Target, a bacterial CENP-V/GFA domain-containing protein: MDKDIIHKGGCGCGAVRFEAYGEPTRTVVCHCRYCQTRTGSAFGANVYFADEKVQFSGEMKTYVFTNNADRSFTNWFCPTCATTVAWAVELRPGWTGIAMGAFDPPTFWATPDAEIFCRSRAPFIETTSADQDETSGYYDPKHAERDGLQLD

Starting nanobody (VHH), numbered sequentially along the chain: QVQLVETGGGLVQPGGSLRLSCTASGFTFSKNSMHWVRQAPGKGLEWLSGISSIGGPAFYADSVKGRFTISRDNAKNTLYLQMNSLQPDDTAVYFCAKLDPDSWDLVFAYWGQGTQVTVSS

A model of the two together, with the target as the first chain:
Amino acid sequence: MDKDIIHKGGCGCGAVRFEAYGEPTRTVVCHCRYCQTRTGSAFGANVYFADEKVQFSGEMKTYVFTNNADRSFTNWFCPTCATTVAWAVELRPGWTGIAMGAFDPPTFWATPDAEIFCRSRAPFIETTSADQDETSGYYDPKHAERDGLQLD
Amino acid sequence: QVQLVETGGGLVQPGGSLRLSCTASGFTFSKNSMHWVRQAPGKGLEWLSGISSIGGPAFYADSVKGRFTISRDNAKNTLYLQMNSLQPDDTAVYFCAKLDPDSWDLVFAYWGQGTQVTVSS
């Protein structure tokens, strides 16, 4: 009987905590404009586990973003310190993305399986993933993309 | 052992409503996303809706958005599907389903026996 490795982490102030069990199913770096704005960084990096492999404690709030393809994306963040801890995508219901930077030290820097929306990659970033996409495999925009906040 | 039991199906006229229930046992219901799928006669499985374990919005296939509502009651280990504005094309066997946690695709490891929904005048 194997015991799963336990990856622990949480928000910056400690009010929200999580445990993720075993190995992630998928690790994705997303360079889209929304991932840049929601993180305040060059990209979003999420380590995906099935919901049953993740436990949270503490109060979180959500924000739902709808992109130009009418797909929803949900952030879970700490209402006290604003740390985004978790992420979910409509096309992968039942998986929770854990913000890679929210794992406790020594930080679980999972190797990305894929990088998406590379058309918006910051010029100082070089990526090593073999699986790279200018957008994503399921991006089918229904609305005109907007100046400034091109929200995928 | 995982067990999922669907109830609430039946015969309904076009434009009518039904509420399906799914009672779960053999796993920690509150820690799992739960899903509804259906199979129309002579067709493959169609995913309809999913609800996460950690809160947040439910998700719906385009074919049912605005007409169906998924919900759960963790205290009763029960998943629900409220189906409104039913049409003949909604005739199918409806299953609740538990996801395969080792697959990135929507692959379901467990589902119940199903409940028949028939929409006809």
């Amino acid at each position: 009987m194997d015991k799963d490795i336990i990856h622990k982490g949480g928000c910056g102030c400690g009010a929200v905590r999580f445990e993720a069990y075993g190995e992630p199913t998928r690790t994705v770096v997303c360079h889209c404009r929304y991932c840049q704005t929601r993180t305040g960084s060059a990209f979003g990096a999420n380590v995906y586990f099935a919901d049953e492999k993740v436990q949270f404690s503490g109060e979180m709030k959500t924000y739902v973003f709808t992109n130009n393809a009418d797909r929803s994306f949900t952030n879970w963040f700490c209402p006290t310190c604003a740390t985004t801890v978790a992420w979910a995508v409509e096309l992968r219901p039942g998986w929770t993305g854990i913000a890679m930077g929210a794992f406790d030290p020594p930080t679980f820097w999972a190797t990305p399986d894929a990088e998406i929306f590379c058309r918006s990659r910051a010029p100082f970033i070089e990526t090593t993933s073999a699986d790279q996409d200018e957008t994503s495999g399921y991006y089918d925009p229904k609305h005109a993309e907007r100046d400034g906040l091109q929200l995928d | 052992q995982v067990q999922l039991v669907e109830t609430g199906g039946g015969l309904v006229q076009p434009g009518g409503s039904l509420r399906l229930s799914c009672t779960a046992s053999g796993f920690t219901f509150s820690k799992n996303s739960m899903h509804w799928v259906r199979q129309a006669p002579g067709k493959g499985l169609e995913w309809l809706s999913g609800i996460s374990s950690i809160g947040g919005p439910a998700f719906y296939a385009d074919s049912v958005k605005g007409r169906f509502t998924i919900s759960r009651d963790n205290a009763k280990n029960t998943l629900y599907l409220q189906m409104n504005s039913l049409q003949p094309d909604d005739t199918a066997v409806y299953f609740c389903a538990k996801l395969d946690p080792d697959s990135w695709d929507l692959v379901f490891a467990y589902w119940g026996q199903g409940t028949q929904v028939t929409v006809s005048s």

All structures and binding effects described here were predicted by computation, and none was measured.

The first mutant, Leu99His in the binder's CDR3, scored below its parent, the starting nanobody. Leucine had rested against Gly94 and Trp95 of the target, whereas the histidine version could not be placed with confidence. A polar imidazole was probably a poorer partner than a hydrocarbon side chain for that patch of backbone and indole ring. Leu99 stayed.

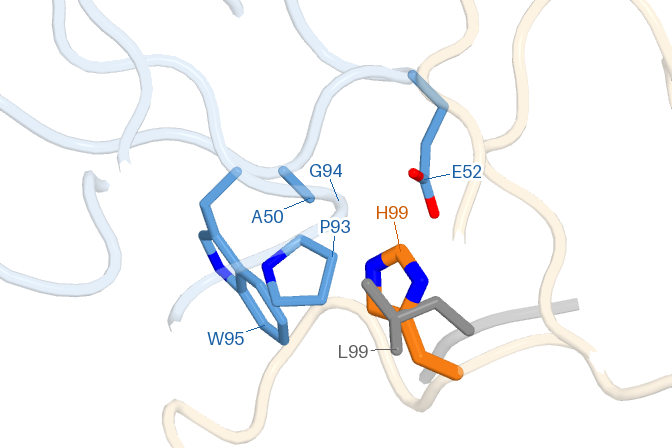
Leu99His near target Pro93, Gly94 and Trp95, with the old side chain in gray, the new one in orange and target residues in blue. Each close-up shows one of several predicted models, with close polar atoms joined by dashes; only those that persist from model to model count as bonds in the text.

Asn32Tyr, in CDR1, reduced predicted binding. The asparagine had lain against the target's Glu52, and with tyrosine no reliable complex emerged. A large aromatic ring may have been too much to fit where this loop approached the target, and the swap was dropped.

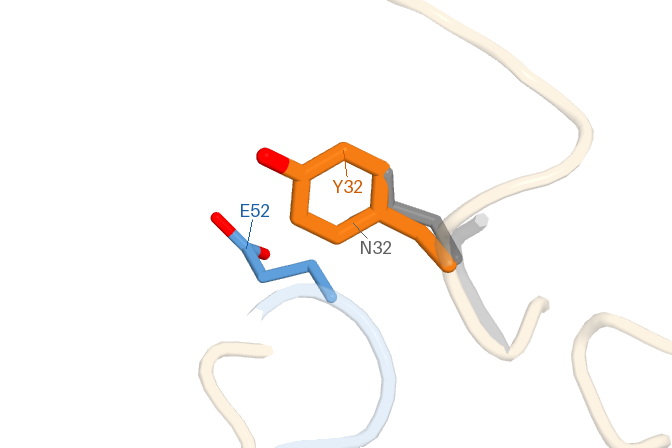
Asn32Tyr laid onto the parent's pose, beside target Glu52.

At the next CDR1 position, Ser33His was predicted to destabilize the complex severely. The small serine had sat against Asp51 of the target, while the mutant's binding geometry was uncertain. Crowding was a plausible cause, since a histidine ring needs much more room than a serine hydroxyl.

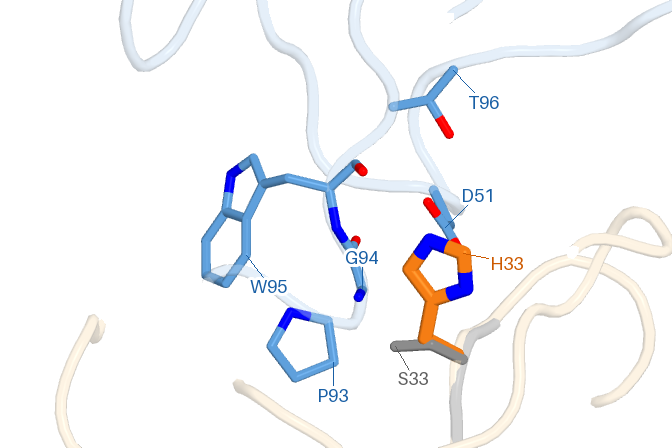
Ser33His overlaid on the parent's pose, with target Asp51 and Pro93 through Thr96.

The CDR3 swap Pro101Glu scored far below the parent. Proline had been in contact with the target's Glu52, and no dependable arrangement was found for its replacement. The swap removed a ring that restricts the backbone and introduced a negative charge next to an acidic target residue. Either could have contributed.

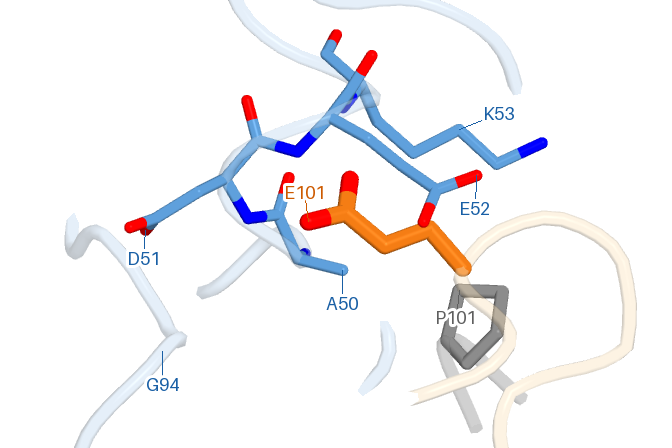
Pro101Glu laid onto the parent's pose, near target Asp51, Glu52 and Lys53.

Phe59Leu, in CDR2, was predicted to be damaging. The phenyl ring had covered Val89, Glu90 and Pro93 of the target, but the mutant's position was too uncertain to assign contacts. Leucine is also hydrophobic, so the result suggested that the reach or flat shape of the ring mattered as well. Phe59 was retained.

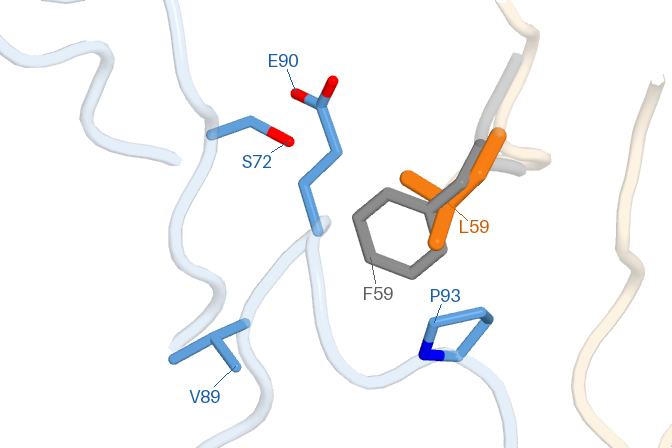
Phe59Leu with target Ser72, Val89, Glu90 and Pro93.

Predicted binding was reduced by Trp104Phe in CDR3. Tryptophan had nestled among the target's Thr25, Arg26, Tyr48, Arg92 and Trp95, with a backbone-mediated hydrogen bond to Arg92. The mutant gave no trustworthy model of the complex. Aromatic and arginine side chains are good partners for a broad indole, and a single phenyl ring probably could not span the same site.

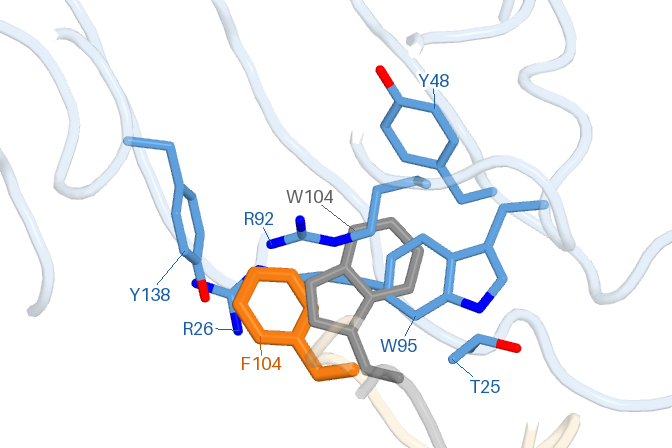
Trp104Phe among target Thr25, Arg26, Tyr48, Arg92 and Trp95.

Trp104Gln, at the same position, also scored below the parent. It was unclear how this mutant would sit on the target. Glutamine offers a side-chain NH, as tryptophan does, but has no aromatic face to set against the target's Tyr48, Trp95 and nearby arginines. Hydrogen-bonding ability alone did not appear to replace the indole.

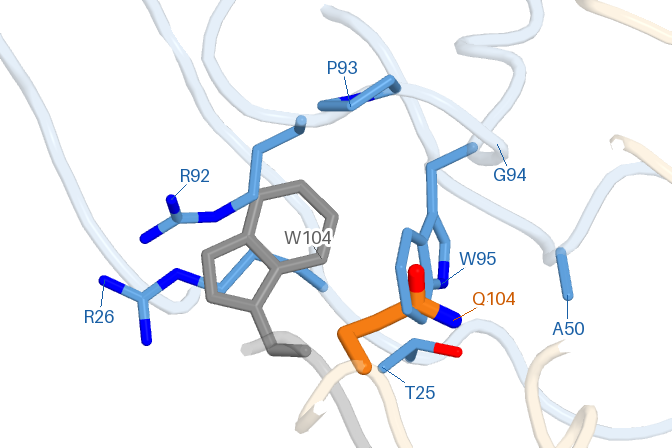
Trp104Gln overlaid on the parent's pose, with target Thr25, Arg26, Arg92 and Trp95.

Back in CDR1, Ser33Arg was predicted to be highly damaging. Because serine had touched the target's Asp51, a positive side chain might have been expected to form a salt bridge, yet the mutant had no well-defined placement. Together with the histidine result, this pointed to a shortage of space that a complementary charge could not overcome.

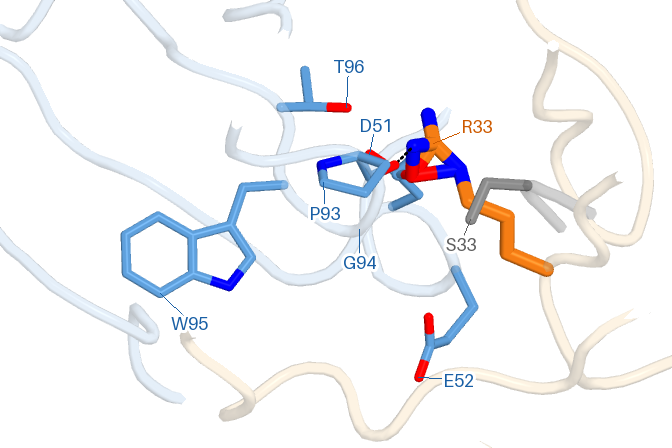
Ser33Arg near target Asp51, Glu52, Gly94 and Trp95.

With Trp104Tyr in CDR3, predicted binding was greatly reduced. The indole's contacts, from target Thr25 and Arg26 across to Arg92 and Trp95, gave way to a complex that could not be modelled reliably. Like phenylalanine and glutamine, tyrosine lacks the fused double ring that this site seemed to prefer. The contacts did not explain why it fared worse than those two.

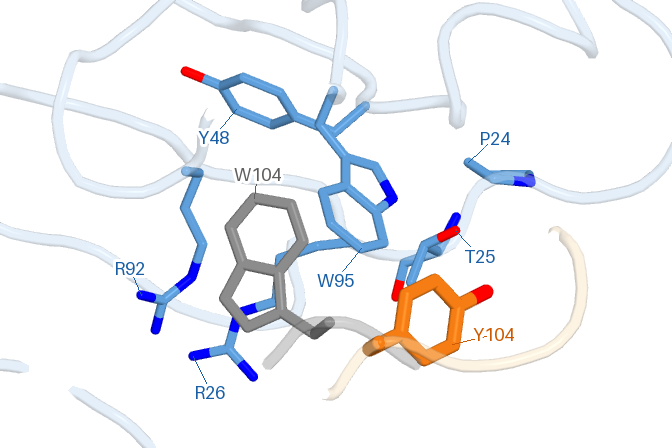
Trp104Tyr laid onto the parent's pose, among target Thr25, Arg26, Tyr48, Arg92 and Trp95.

Pro101Asn, also in CDR3, was predicted to destabilize the complex strongly. Proline had leaned on the target's Glu52, whereas the asparagine's partners could not be established. Since asparagine is neutral, charge repulsion could not account for both results at this position. A likelier shared cause was the loss of proline itself, with its compact ring and its hold on the loop's shape.

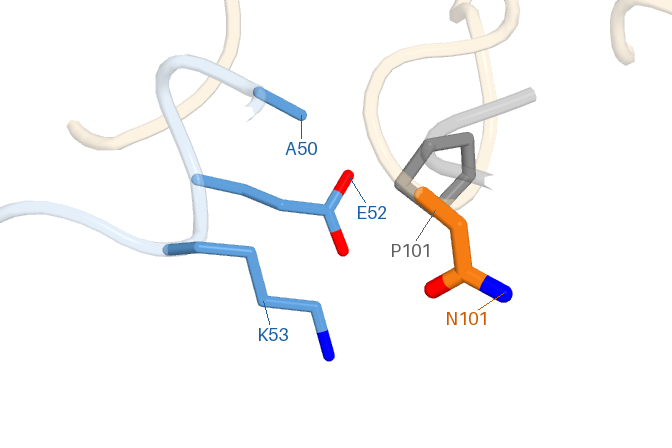
Pro101Asn overlaid on the parent's pose, near target Ala50, Glu52 and Lys53.

Asn32Ser, in CDR1, improved predicted binding. Where asparagine had pressed against the target's Glu52, serine only grazed it, so the gain came with no added contact. Given that tyrosine had scored below asparagine, a reasonable reading was that a smaller side chain let the loop settle more comfortably by the target. This mutant became the parent.

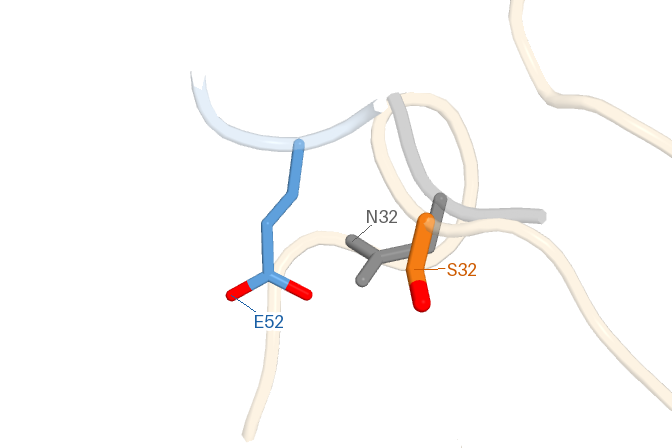
Asn32Ser beside target Glu52.

The CDR2 swap Phe59Leu was repeated with Ser32 in place, and it scored far below the new parent. In that parent the ring had lain over Glu90 and Pro93 of the target, and leucine again left the binding mode unresolved. The preference for phenylalanine thus held in both backgrounds, although the contacts gave no clear reason for the larger penalty this time.

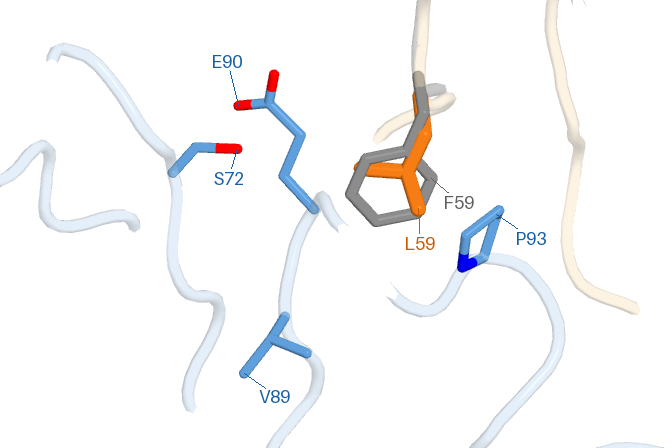
Phe59Leu near target Ser72, Val89, Glu90 and Pro93.

Ile54Val, elsewhere in CDR2, sharply reduced predicted binding. Isoleucine had been tucked against the target's Phe56, Trp76 and Thr96, while the valine mutant found no convincing fit. Valine keeps the branching and hydrophobic character but is one carbon shorter. That extra reach may have been needed to fill this largely aromatic patch, and Ile54 stayed.

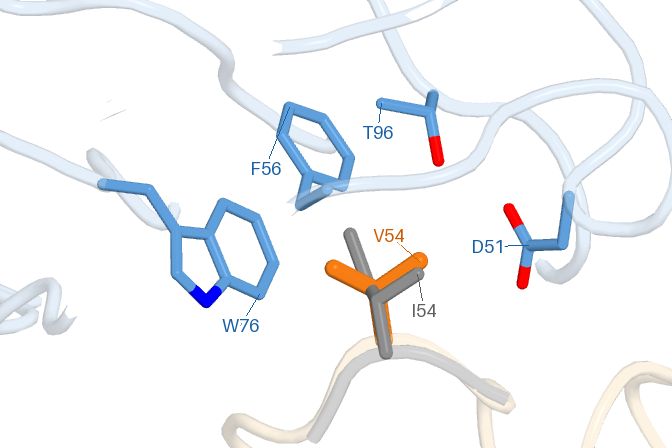
Ile54Val with target Asp51, Phe56, Trp76 and Thr96.

The neighbouring CDR2 swap Gly55Phe was predicted to stabilize the complex. Glycine, having no side chain, had made only marginal contact with the target's Trp76. Phenylalanine settled against both Trp76 and Met60 of the target, and the binder's Ile54 gained a contact with target Asp51. An indole and a methionine thioether both suit a phenyl ring, so the benefit probably came from covering nonpolar surface that had gone unused. Phe55 was carried forward with Ser32.

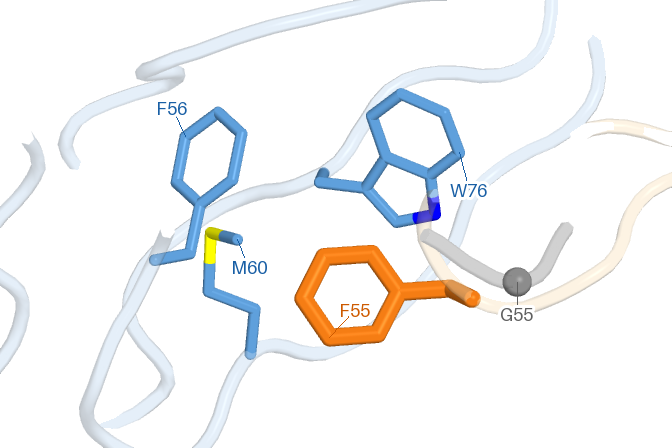
Gly55Phe with target Phe56, Met60 and Trp76.

In CDR3, Asp100Thr scored below this parent. Both aspartate and threonine merely brushed the target's Trp95, so the contacts did not explain the difference. An effect on the conformation of the loop was possible, as the position lay between the binder's Leu99 and Pro101. Asp100 was kept.

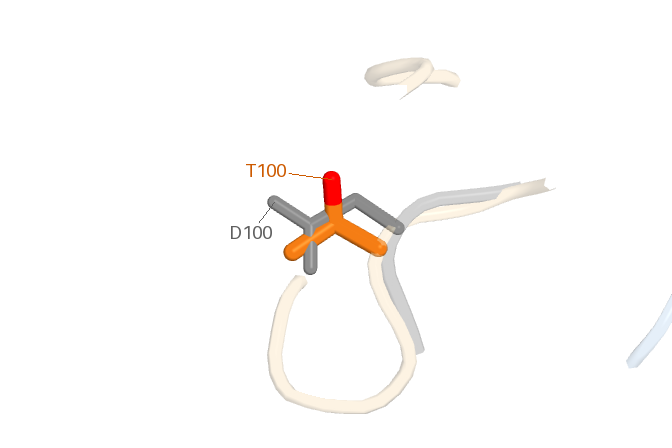
Asp100Thr, with no target residue close enough to be drawn.

Asp105Glu, further along CDR3, left predicted binding essentially unchanged. Aspartate had skimmed Arg92 and Trp95 of the target. Glutamate did the same and also came just within reach of target Tyr138. Lengthening a loosely engaged side chain while keeping its charge apparently mattered little, and the swap was not adopted.

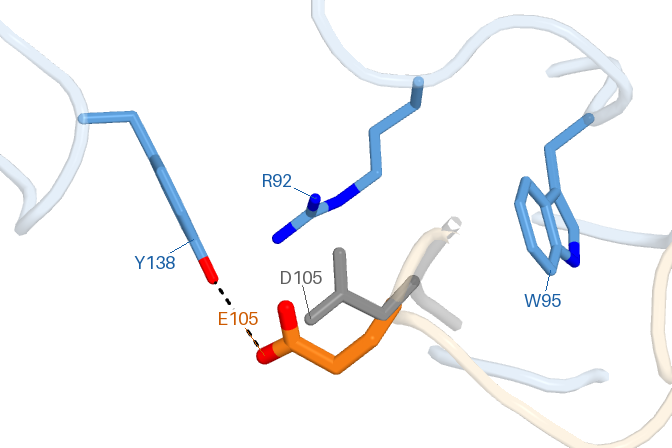
Asp105Glu near target Arg92, Trp95 and Tyr138.

Pro57Val, in CDR2, was predicted to be advantageous. In the parent, proline had rested on the target's Trp76, whereas valine lay against target Thr74. Other contacts shifted too: binder Phe55 reached target Thr62 and binder Pro101 reached target Lys53, while the target's Asp51 lost its hydrogen bond from binder Ser52 and its contact with binder Ile54. Valine may have freed the backbone to adjust while keeping a compact nonpolar side chain on the target's strands, although no single contact could be credited. The swap was kept.

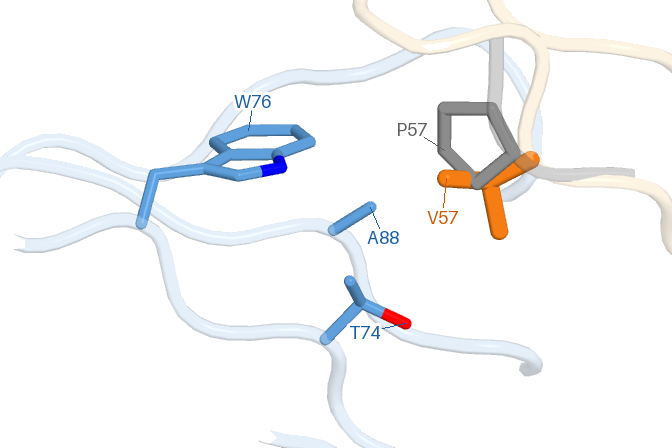
Pro57Val with target Thr74, Trp76 and Ala88.

The best design overall combined Asn32Ser, Gly55Phe and Pro57Val. It scored far above the starting nanobody, and its interface was predicted with moderate confidence.

Final sequence: QVQLVETGGGLVQPGGSLRLSCTASGFTFSKSSMHWVRQAPGKGLEWLSGISSIFGVAFYADSVKGRFTISRDNAKNTLYLQMNSLQPDDTAVYFCAKLDPDSWDLVFAYWGQGTQVTVSS

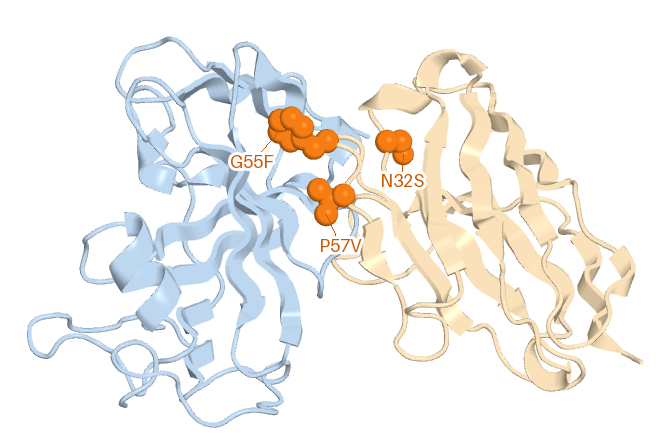
The whole final complex, with the target in pale blue, the binder in pale orange and the side chains that differ from the start as orange spheres.

Against this target, the predictions favored a hydrophobic CDR2 with closely matched shapes. They preferred isoleucine at binder position 54 for the target's Phe56, Trp76 and Thr96, and phenylalanine at 55 for its Met60, Thr62 and Trp76. Valine at 57 suited target Thr74, and phenylalanine at 59 suited target Val89, Glu90 and Pro93. In CDR3 they favored leucine at 99 against target Gly94 and Trp95, proline at 101 by target Glu52 and Lys53, and a full tryptophan at 104 in the site lined by target Thr25, Arg26, Tyr48, Arg92 and Trp95. In CDR1 they favored small side chains, with serine the best of those tried at both 32 and 33.

Other contacts in the final model were never tested by a swap. The binder's His35, Trp47 and Leu106 gathered around target Pro93, and binder Lys98 and Lys65 formed salt bridges with target Glu52 and Glu90 respectively, although Lys65 also lay near the like charge of target Arg71. Hydrogen bonds linked binder Lys31 to target Glu52 and Gln55, and binder Ser53 to target Asp51.

The predictions argued against bulk at binder positions 32 and 33, even with a complementary charge at 33, and against histidine at 99, threonine at 100 or giving up Pro101. They also disfavored trimming Ile54, Phe59 or Trp104, where even conservative swaps were predicted to be damaging. Added bulk was favored at position 55, where a glycine had faced available nonpolar surface on the target.